# Minibinder mutations against a Nocardia DUF4254 protein

The target is a DUF4254 domain-containing protein from Nocardia.

Target sequence: MPEVEPSDVDIKGQLLRAPPDCWRLLWSAVDDLLAEQPSPWEIRTQNADGSLCMPYARYSDAVERVKQGLFQVNSRVRFDWPNWDGIRRYQGGRGLADAPVADVCRMLTAITHAERFHDGTIGRALDDGTFQTALLRLRRWYDDIADIHAEHIHAPPSQSWISRRISDLRTFQALRRD

Starting binder sequence: SSEIEAALRYIRKLMALAEIRINTSDDPEEVRQDLADLRELAELLREMAAENGREVPTITIYVHEDGDRTTVRVEIKN

Modelled complex:
Amino acid sequence: MPEVEPSDVDIKGQLLRAPPDCWRLLWSAVDDLLAEQPSPWEIRTQNADGSLCMPYARYSDAVERVKQGLFQVNSRVRFDWPNWDGIRRYQGGRGLADAPVADVCRMLTAITHAERFHDGTIGRALDDGTFQTALLRLRRWYDDIADIHAEHIHAPPSQSWISRRISDLRTFQALRRD
Amino acid sequence: SSEIEAALRYIRKLMALAEIRINTSDDPEEVRQDLADLRELAELLREMAAENGREVPTITIYVHEDGDRTTVRVEIKN
Repeated sequence: MPEVEPSDVDIKGQLLRAPPDCWRLLWSAVDDLLAEQPSPWEIRTQNADGSLCMPYARYSDAVERVKQGLFQVNSRVRFDWPNWDGIRRYQGGRGLADAPVADVCRMLTAITHAERFHDGTIGRALDDGTFQTALLRLRRWYDDIADIHAEHIHAPPSQSWISRRISDLRTFQALRRD
Repeated sequence: SSEIEAALRYIRKLMALAEIRINTSDDPEEVRQDLADLRELAELLREMAAENGREVPTITIYVHEDGDRTTVRVEIKN
């Protein structure tokens, strides 16, 4: 049967299933990446023994930790990334800072998957700022909901956690009425 | 006051969470409860905005049922 690509809400839902610890580790890696000087990547043409090899991309530890962090927060989107028009729409990071978080996940997925076919794809996204813009946009989305996310994950196994918050809000409302 | 703005912001966050939970849940009873909560949050958002002199948003909750699957989309317009 053909698999349906996830909707924007599906993508946000899978992000919310990742524990807060995974997000903290991702942000630690992102902080390290953004603080790195000089470049976090290079193209290598020589093996350790000095012999020539096919060119390949080598990335800093911070970049590798970001890749793992993105996997662990469930940011990977299963979709037809080579044919996604968002690659052109957000080329060079244009518009990405204000994009829906689902498109940010799509772009990060496309960049990291394309690396398997074109060495240096992540590096070029780092050089033009696309990768950093996507990471910072994802962080802003998470920061906006982090308090709710932490409450949701740690709530007692009660079907009515949101209902209890509504009850608290109704009490607040009643105390303010004339 | 800052207390009202915080409460309105919190209600909006709870609505976003409920929407995500409904759309990603395989448990029909969880969906039914979260949808009831989403509707009550929308009512509360409008009531508290009106009662405290804020612009009252127009809230539309689109509910789509396909077999045993329920999905929603929430629009909030000021």

All structures and binding outcomes here are computed predictions, not measurements.

## Step 1: p.Glu19Asp/p.Arg21Met

Both binder positions lie in helix 1: Glu19 grazes target Val9, and Arg21 hydrogen-bonds to and rests against target His152. The predicted binding call for the pair is a loss, so the starting sequence remains the working design.

The variant cannot be placed reliably on the target. Methionine cannot reproduce arginine's hydrogen bond, and aspartate suits helices less than glutamate, but neither mutation can be singled out.

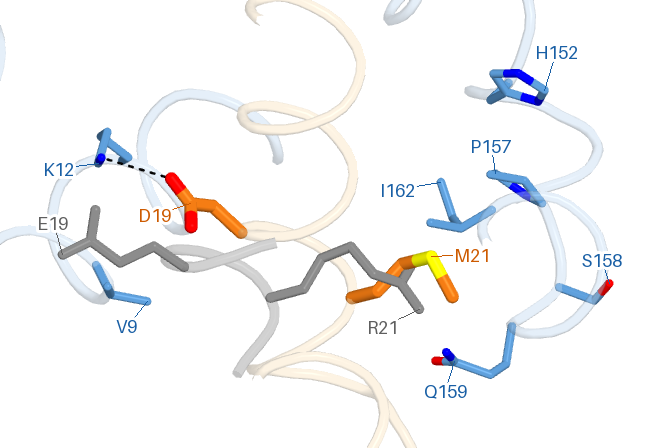
Binder p.Glu19Asp/p.Arg21Met near target Val9, Lys12, His152 and Ile162, with old side chains gray, new ones orange and target residues blue. In every panel, a dashed line is a polar contact in that particular model; a bond that most other predictions lack is treated as absent in the text.

## Step 2: p.Met48Leu/p.Glu51Asp

In binder helix 2, Met48 lies against target Phe172 and Gln173, while Glu51 hydrogen-bonds to Gln173 and pairs with target Arg177. Predicted direction for binding: essentially none. The working design stays.

Leucine keeps the same neighbours. Aspartate retains the salt bridge but loses the Gln173 bond, and binder Asp37 loses its bond to the target Ser163 backbone. Preserving hydrophobic contact and charge may be enough here.

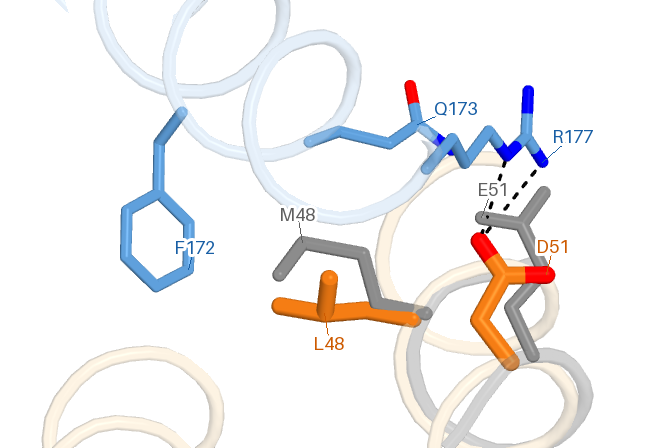
Binder p.Met48Leu/p.Glu51Asp beside target Phe172, Gln173 and Arg177.

## Step 3: p.Leu44Trp/p.Glu51Pro

Binder Leu44, in helix 2, sits against target Leu169 and Arg170; binder Glu51 engages target Gln173 and Arg177. In this variant, predicted recognition of the target is poorer, and the pair is dropped.

No dependable bound arrangement emerges. Tryptophan may crowd the interface, while proline removes a charge and can disrupt a helix. Either could be responsible.

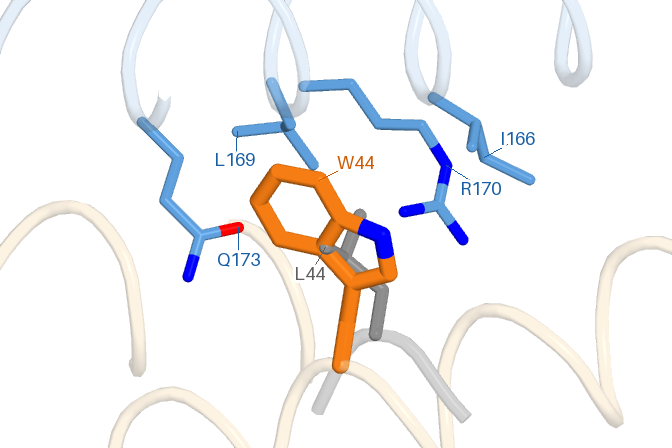
Binder p.Leu44Trp with target Ile166, Leu169, Arg170 and Gln173.

## Step 4: p.Asp37Glu/p.Glu47Asp

In binder helix 2, Asp37 hydrogen-bonds to the side chain and backbone of target Ser163 and touches target Ile162 and Ile166. Binder Glu47 pairs with target Arg170 and Arg177 and bonds to Gln173. The predicted effect on binding is probable impairment; neither mutation is kept.

The modelled placement becomes uncertain. Both charges are conserved, which suggests that side-chain length matters at one or both positions.

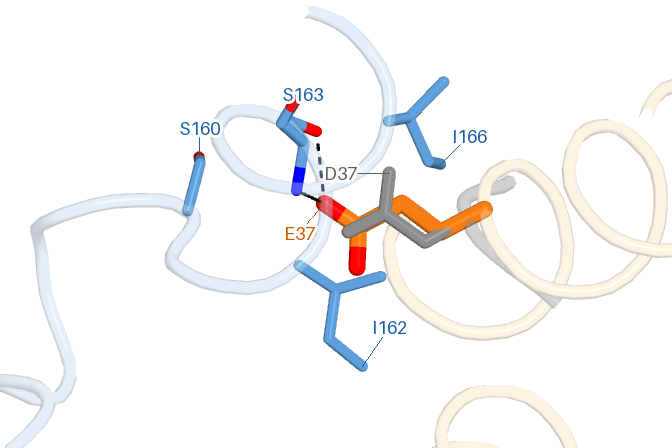
Binder p.Asp37Glu among target Ser160, Ile162, Ser163 and Ile166.

## Step 5: p.Leu14Arg/p.Asp34Glu

Binder Leu14, in helix 1, nestles against target Trp161 and Arg165, while Asp34 in binder helix 2 only brushes target Ile162. The variant's predicted grip is looser than before, and the working design stands.

There is no trustworthy complex to inspect. A positive charge at a greasy site beside target Arg165 is a plausible cause, though the mutation at 34 may contribute.

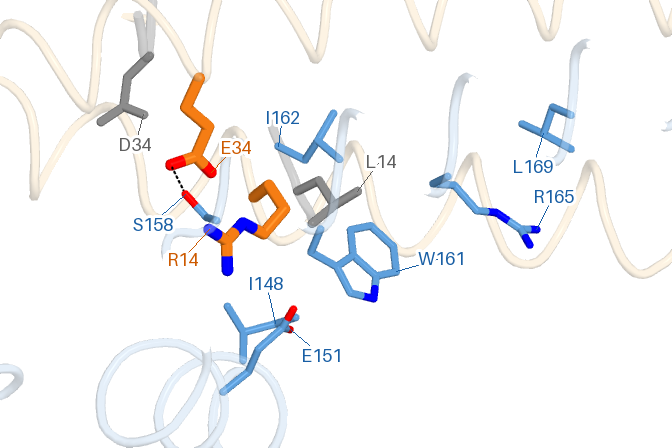
Binder p.Leu14Arg/p.Asp34Glu near target Ile148, Trp161, Ile162 and Arg165.

## Step 6: p.Arg21Thr

This mutation shortens binder Arg21, the helix 1 residue that bonds to and leans on target His152. The predicted binding call is no real change, and the mutation is not adopted.

Threonine makes no lasting contact with the target, so the His152 bond appears dispensable. Its loss alone therefore probably does not explain step 1.

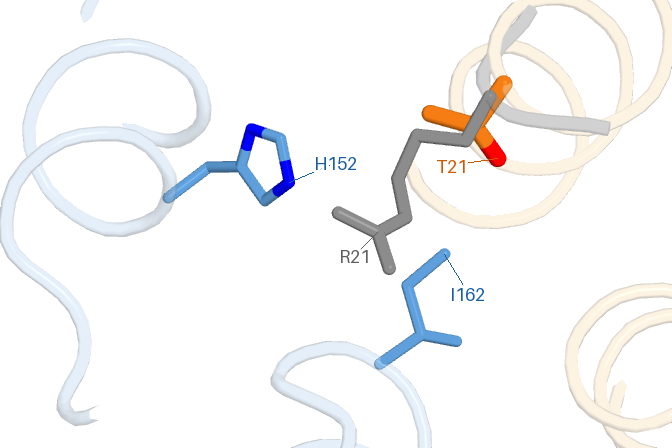
Binder p.Arg21Thr near target His152 and Ile162.

## Step 7: p.Arg21Lys/p.Glu43Lys

Binder Arg21 again starts against target His152, and Glu43 in binder helix 2 makes only glancing contact with target Arg170. In summary, predicted binding moves neither up nor down appreciably. The working design is unchanged.

Binder Lys21 touches target His152 and Ile162 without the hydrogen bond. Binder Lys43 puts a like charge near Arg170, apparently tolerated in this pair, perhaps because the position is peripheral.

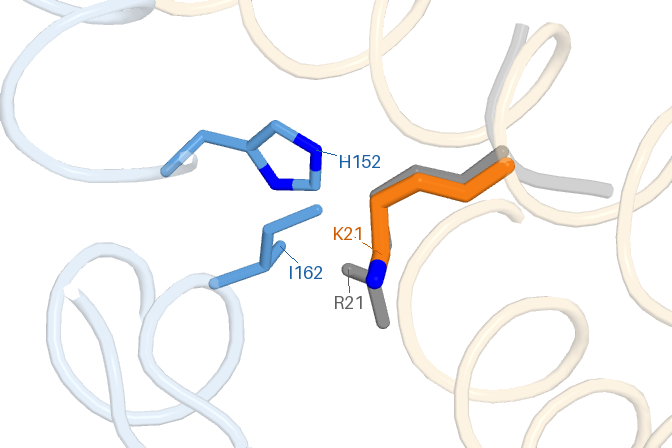
Binder p.Arg21Lys beside target His152 and Ile162.

## Step 8: p.Leu17Phe

Binder Leu17, in helix 1, sits among target Ile148, His152, Trp161 and Ile162. With phenylalanine, predicted recognition of the target is better, and this becomes the working design.

The ring keeps Ile148, His152 and Trp161 and reaches target Leu16 in place of Ile162. Binder Ile20 gains target Val9, while binder Leu14 and Arg21 lose their packing against target Arg165 and His152, respectively. The larger aromatic side chain probably fills this mostly hydrophobic pocket more completely.

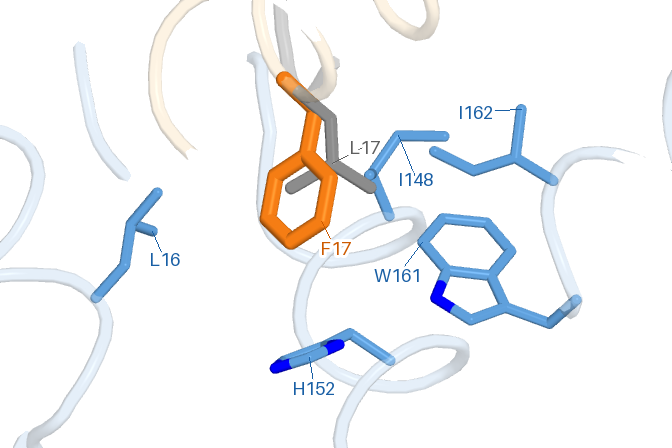
Binder p.Leu17Phe among target Leu16, Ile148, His152, Trp161 and Ile162.

## Step 9: p.Asn23Glu

Binder Asn23, toward the end of helix 1, touches target Val9. The mutation is a probable impairment of predicted binding and is set aside.

Glutamate keeps Val9 and adds a salt bridge to target Lys12. Binder Leu14 and Thr24 pick up target Arg165 and Gly13, but binder Phe17 loses target Leu16, Ile20 loses Val9, and Lys13 loses its bond to the target Asp144 backbone. The longer side chain may shift helix 1 at a cost the salt bridge cannot repay.

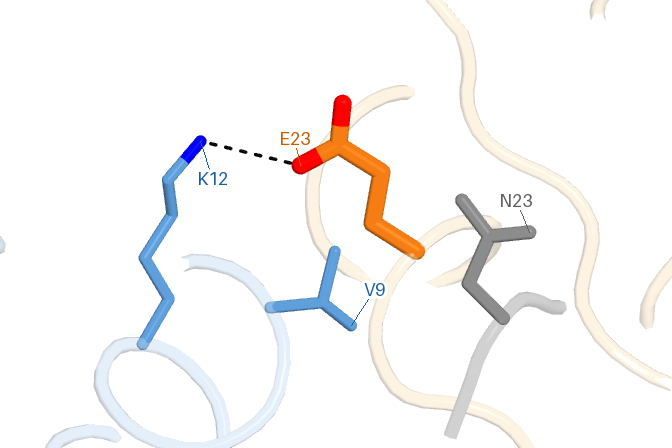
Binder p.Asn23Glu beside target Val9 and Lys12.

## Step 10: p.Leu44Tyr

Binder Leu44 rests on target Leu169 and Arg170 from helix 2. The tyrosine variant's predicted grip is looser than that of the working design, so leucine stays.

The variant finds no convincing position on the target. This single mutation suggests that the site lacks room for a large ring, which also fits the tryptophan in step 3.

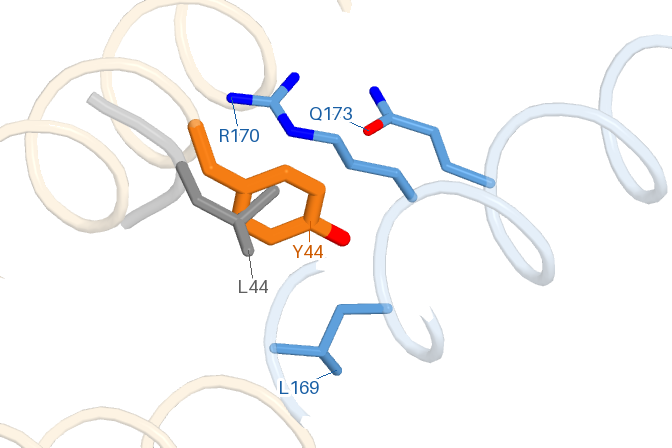
Binder p.Leu44Tyr with target Leu169, Arg170 and Gln173.

## Step 11: p.Phe17Ile/p.Glu40Ile

Binder Phe17 contacts target Leu16, Ile148, His152 and Trp161. Glu40, in binder helix 2, lies on target Ile166 and pairs with Arg170. The predicted binding call is a loss, and the pair is discarded.

The bound geometry is too uncertain to read. Isoleucine may underfill the pocket at 17 and cannot form the salt bridge at 40; the two effects are not separable.

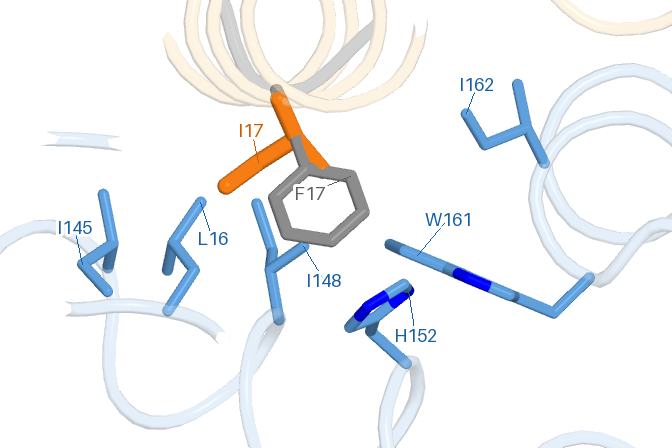
Binder p.Phe17Ile among target Leu16, Ile148, His152, Trp161 and Ile162.

## Step 12: p.Asn23Ser

Serine replaces binder Asn23, the helix 1 neighbour of target Val9. Predicted direction for binding: sharply upward. The mutation joins p.Leu17Phe in the working design.

Serine still touches Val9. Binder Phe17 now also reaches target Ile162, and Arg69, on binder strand 2, forms a salt bridge with target Asp10. A smaller side chain may let the binder settle closer, consistent with the longer glutamate faring worse.

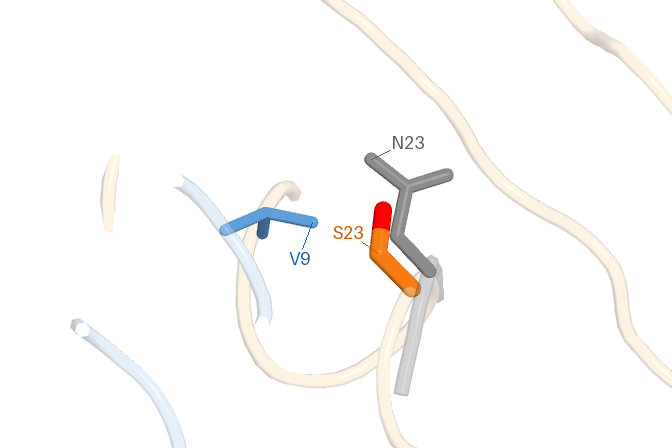
Binder p.Asn23Ser beside target Val9.

## Step 13: p.Tyr10Lys

Binder Tyr10, in helix 1, spreads across target Ile148, Arg165 and Leu169, and at this stage hydrogen-bonds to Arg165. With lysine, predicted recognition is poorer, and tyrosine is retained.

Lysine keeps Ile148 and pairs with target Glu151 but gives up Arg165 and Leu169. Binder Glu3, Leu14 and Arg21 gain contact with target Phe172, Arg165 and Ile162, respectively. The ring's broad coverage seems worth more than these additions.

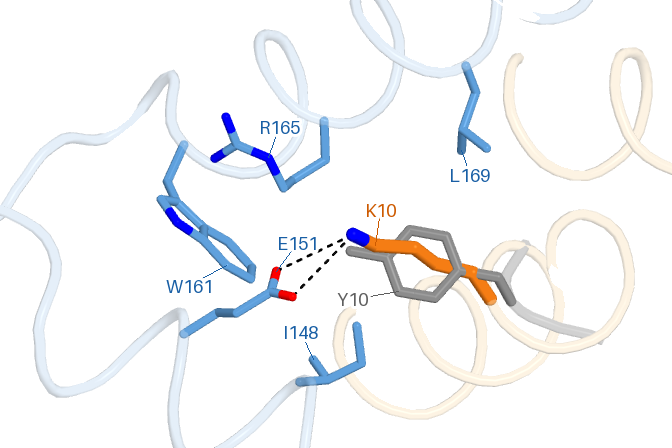
Binder p.Tyr10Lys among target Ile148, Glu151, Arg165 and Leu169.

## Step 14: p.Asp37Thr/p.Glu51Phe

Binder Asp37 now hydrogen-bonds to target Ser160 and Ser163 while touching Ile162 and Ile166. Binder Glu51 engages target Gln173 and Arg177. The predicted effect is probable severe impairment, and the working design stays.

No credible complex is obtained. Removing both helix 2 acids likely disrupts the serine bonds and eliminates the charge pairing at 51, but each mutation's share is unknown.

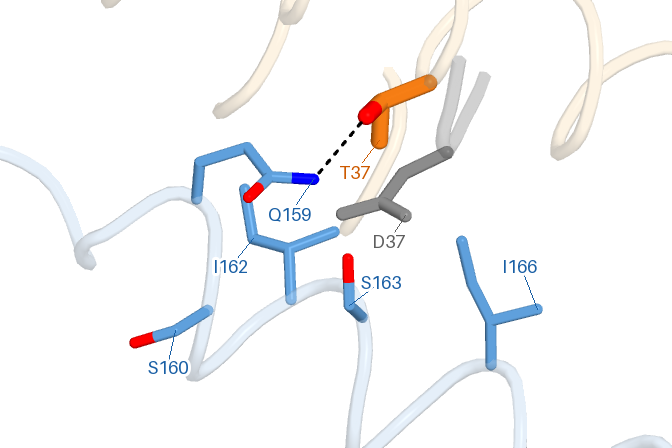
Binder p.Asp37Thr near target Ser160, Ile162, Ser163 and Ile166.

## Step 15: p.Ile20Val/p.Ser23Phe

In binder helix 1, Ile20 lies against target Lys12 and Leu16, and Ser23 against target Val9. The variant's predicted grip is far looser than before, so it is not carried forward.

Valine keeps Lys12 and Leu16, and phenylalanine touches Val9 and target Asp10. Binder Leu14 and Arg21 gain target Arg165 and Ile162, but the salt bridge from binder Arg69 to Asp10 disappears. Crowding at 23 would fit the earlier results there, although valine may also contribute.

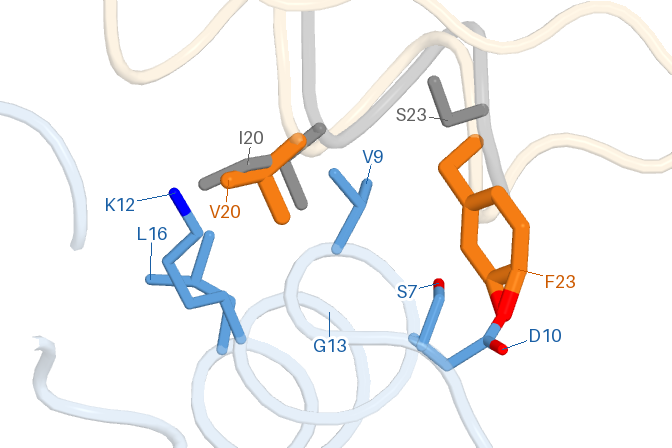
Binder p.Ile20Val/p.Ser23Phe near target Val9, Asp10, Lys12 and Leu16.

## Step 16: p.Glu51Asp/p.Glu55Pro

Binder Glu51 bonds to target Gln173 and pairs with Arg177, while Glu55, in a binder loop, has no persistent target contact. The predicted binding call is a gain, and both mutations enter the working design.

Aspartate keeps only the salt bridge, and proline stays clear of the target, so the contacts do not explain the gain. Proline might stiffen the loop, but it is never tested alone, and the neutral result with Asp51 in step 2 involves a different partner mutation and background.

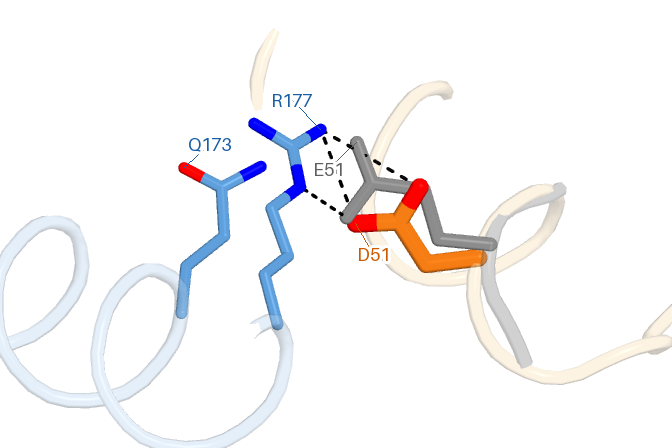
Binder p.Glu51Asp beside target Gln173 and Arg177.

## Step 17: p.Ile4Val

Binder Ile4, near the start of helix 1, touches target Phe172 and Arg176. In summary, predicted binding shows no clear movement, and isoleucine stays.

Valine keeps only Arg176. Binder Glu3 takes up contact with Phe172 while losing its salt bridge to Arg176, suggesting that this edge can rearrange at little cost.

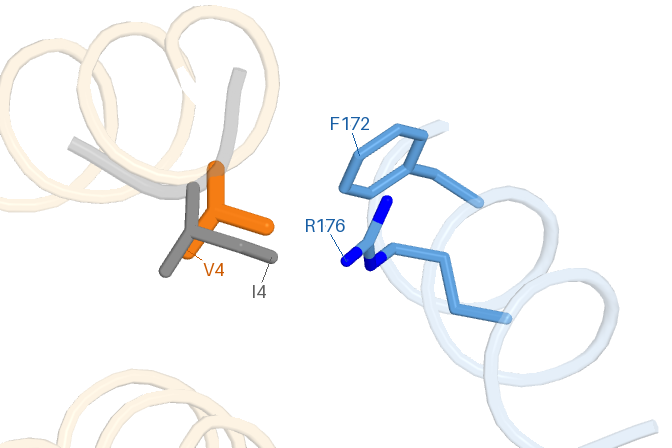
Binder p.Ile4Val beside target Phe172 and Arg176.

## What the predictions favor

The best design carries p.Leu17Phe/p.Asn23Ser/p.Glu51Asp/p.Glu55Pro. It has a confidently modelled interface and is predicted to bind far better than the starting design.

Final binder sequence: SSEIEAALRYIRKLMAFAEIRISTSDDPEEVRQDLADLRELAELLREMAADNGRPVPTITIYVHEDGDRTTVRVEIKN

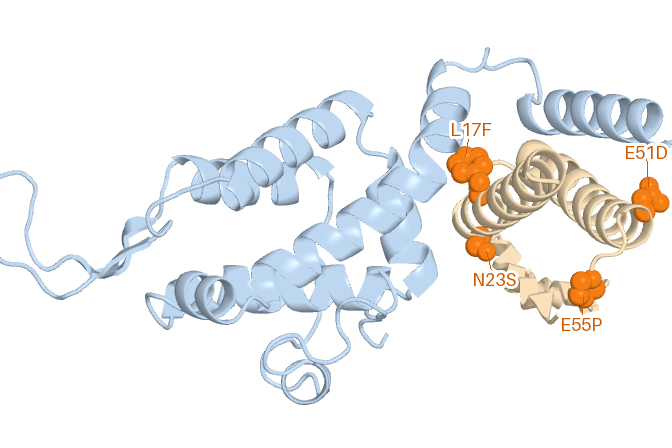
The final complex, with the target pale blue, the binder pale orange and side chains that differ from the start as orange spheres.

On binder helix 1, the predictions favor phenylalanine at 17, in the pocket around target Ile148 and Trp161, and tyrosine over lysine at 10. Leucine at 14 is worth preserving, though its evidence comes from a paired mutation. At 23, beside target Val9, they favor a small serine, which comes with a salt bridge from binder Arg69 to target Asp10.

On binder helix 2, they favor leucine at 44, against target Leu169. The best design also keeps Asp37 against target Ser160 and Ser163, and acids at 40, 47 and 51 facing target Arg170 and Arg177, though none of these is tested alone. Aspartate at 51 is favored together with proline at loop position 55. Binder positions 4, 21, 43 and 48 tolerate some substitution.

The predictions argue against large rings at 44, long or bulky side chains at 23 and, more tentatively, stripping the acids from helix 2. They also warn against trading hydrophobic packing for a new salt bridge, an exchange that lowers predicted binding at both 10 and 23.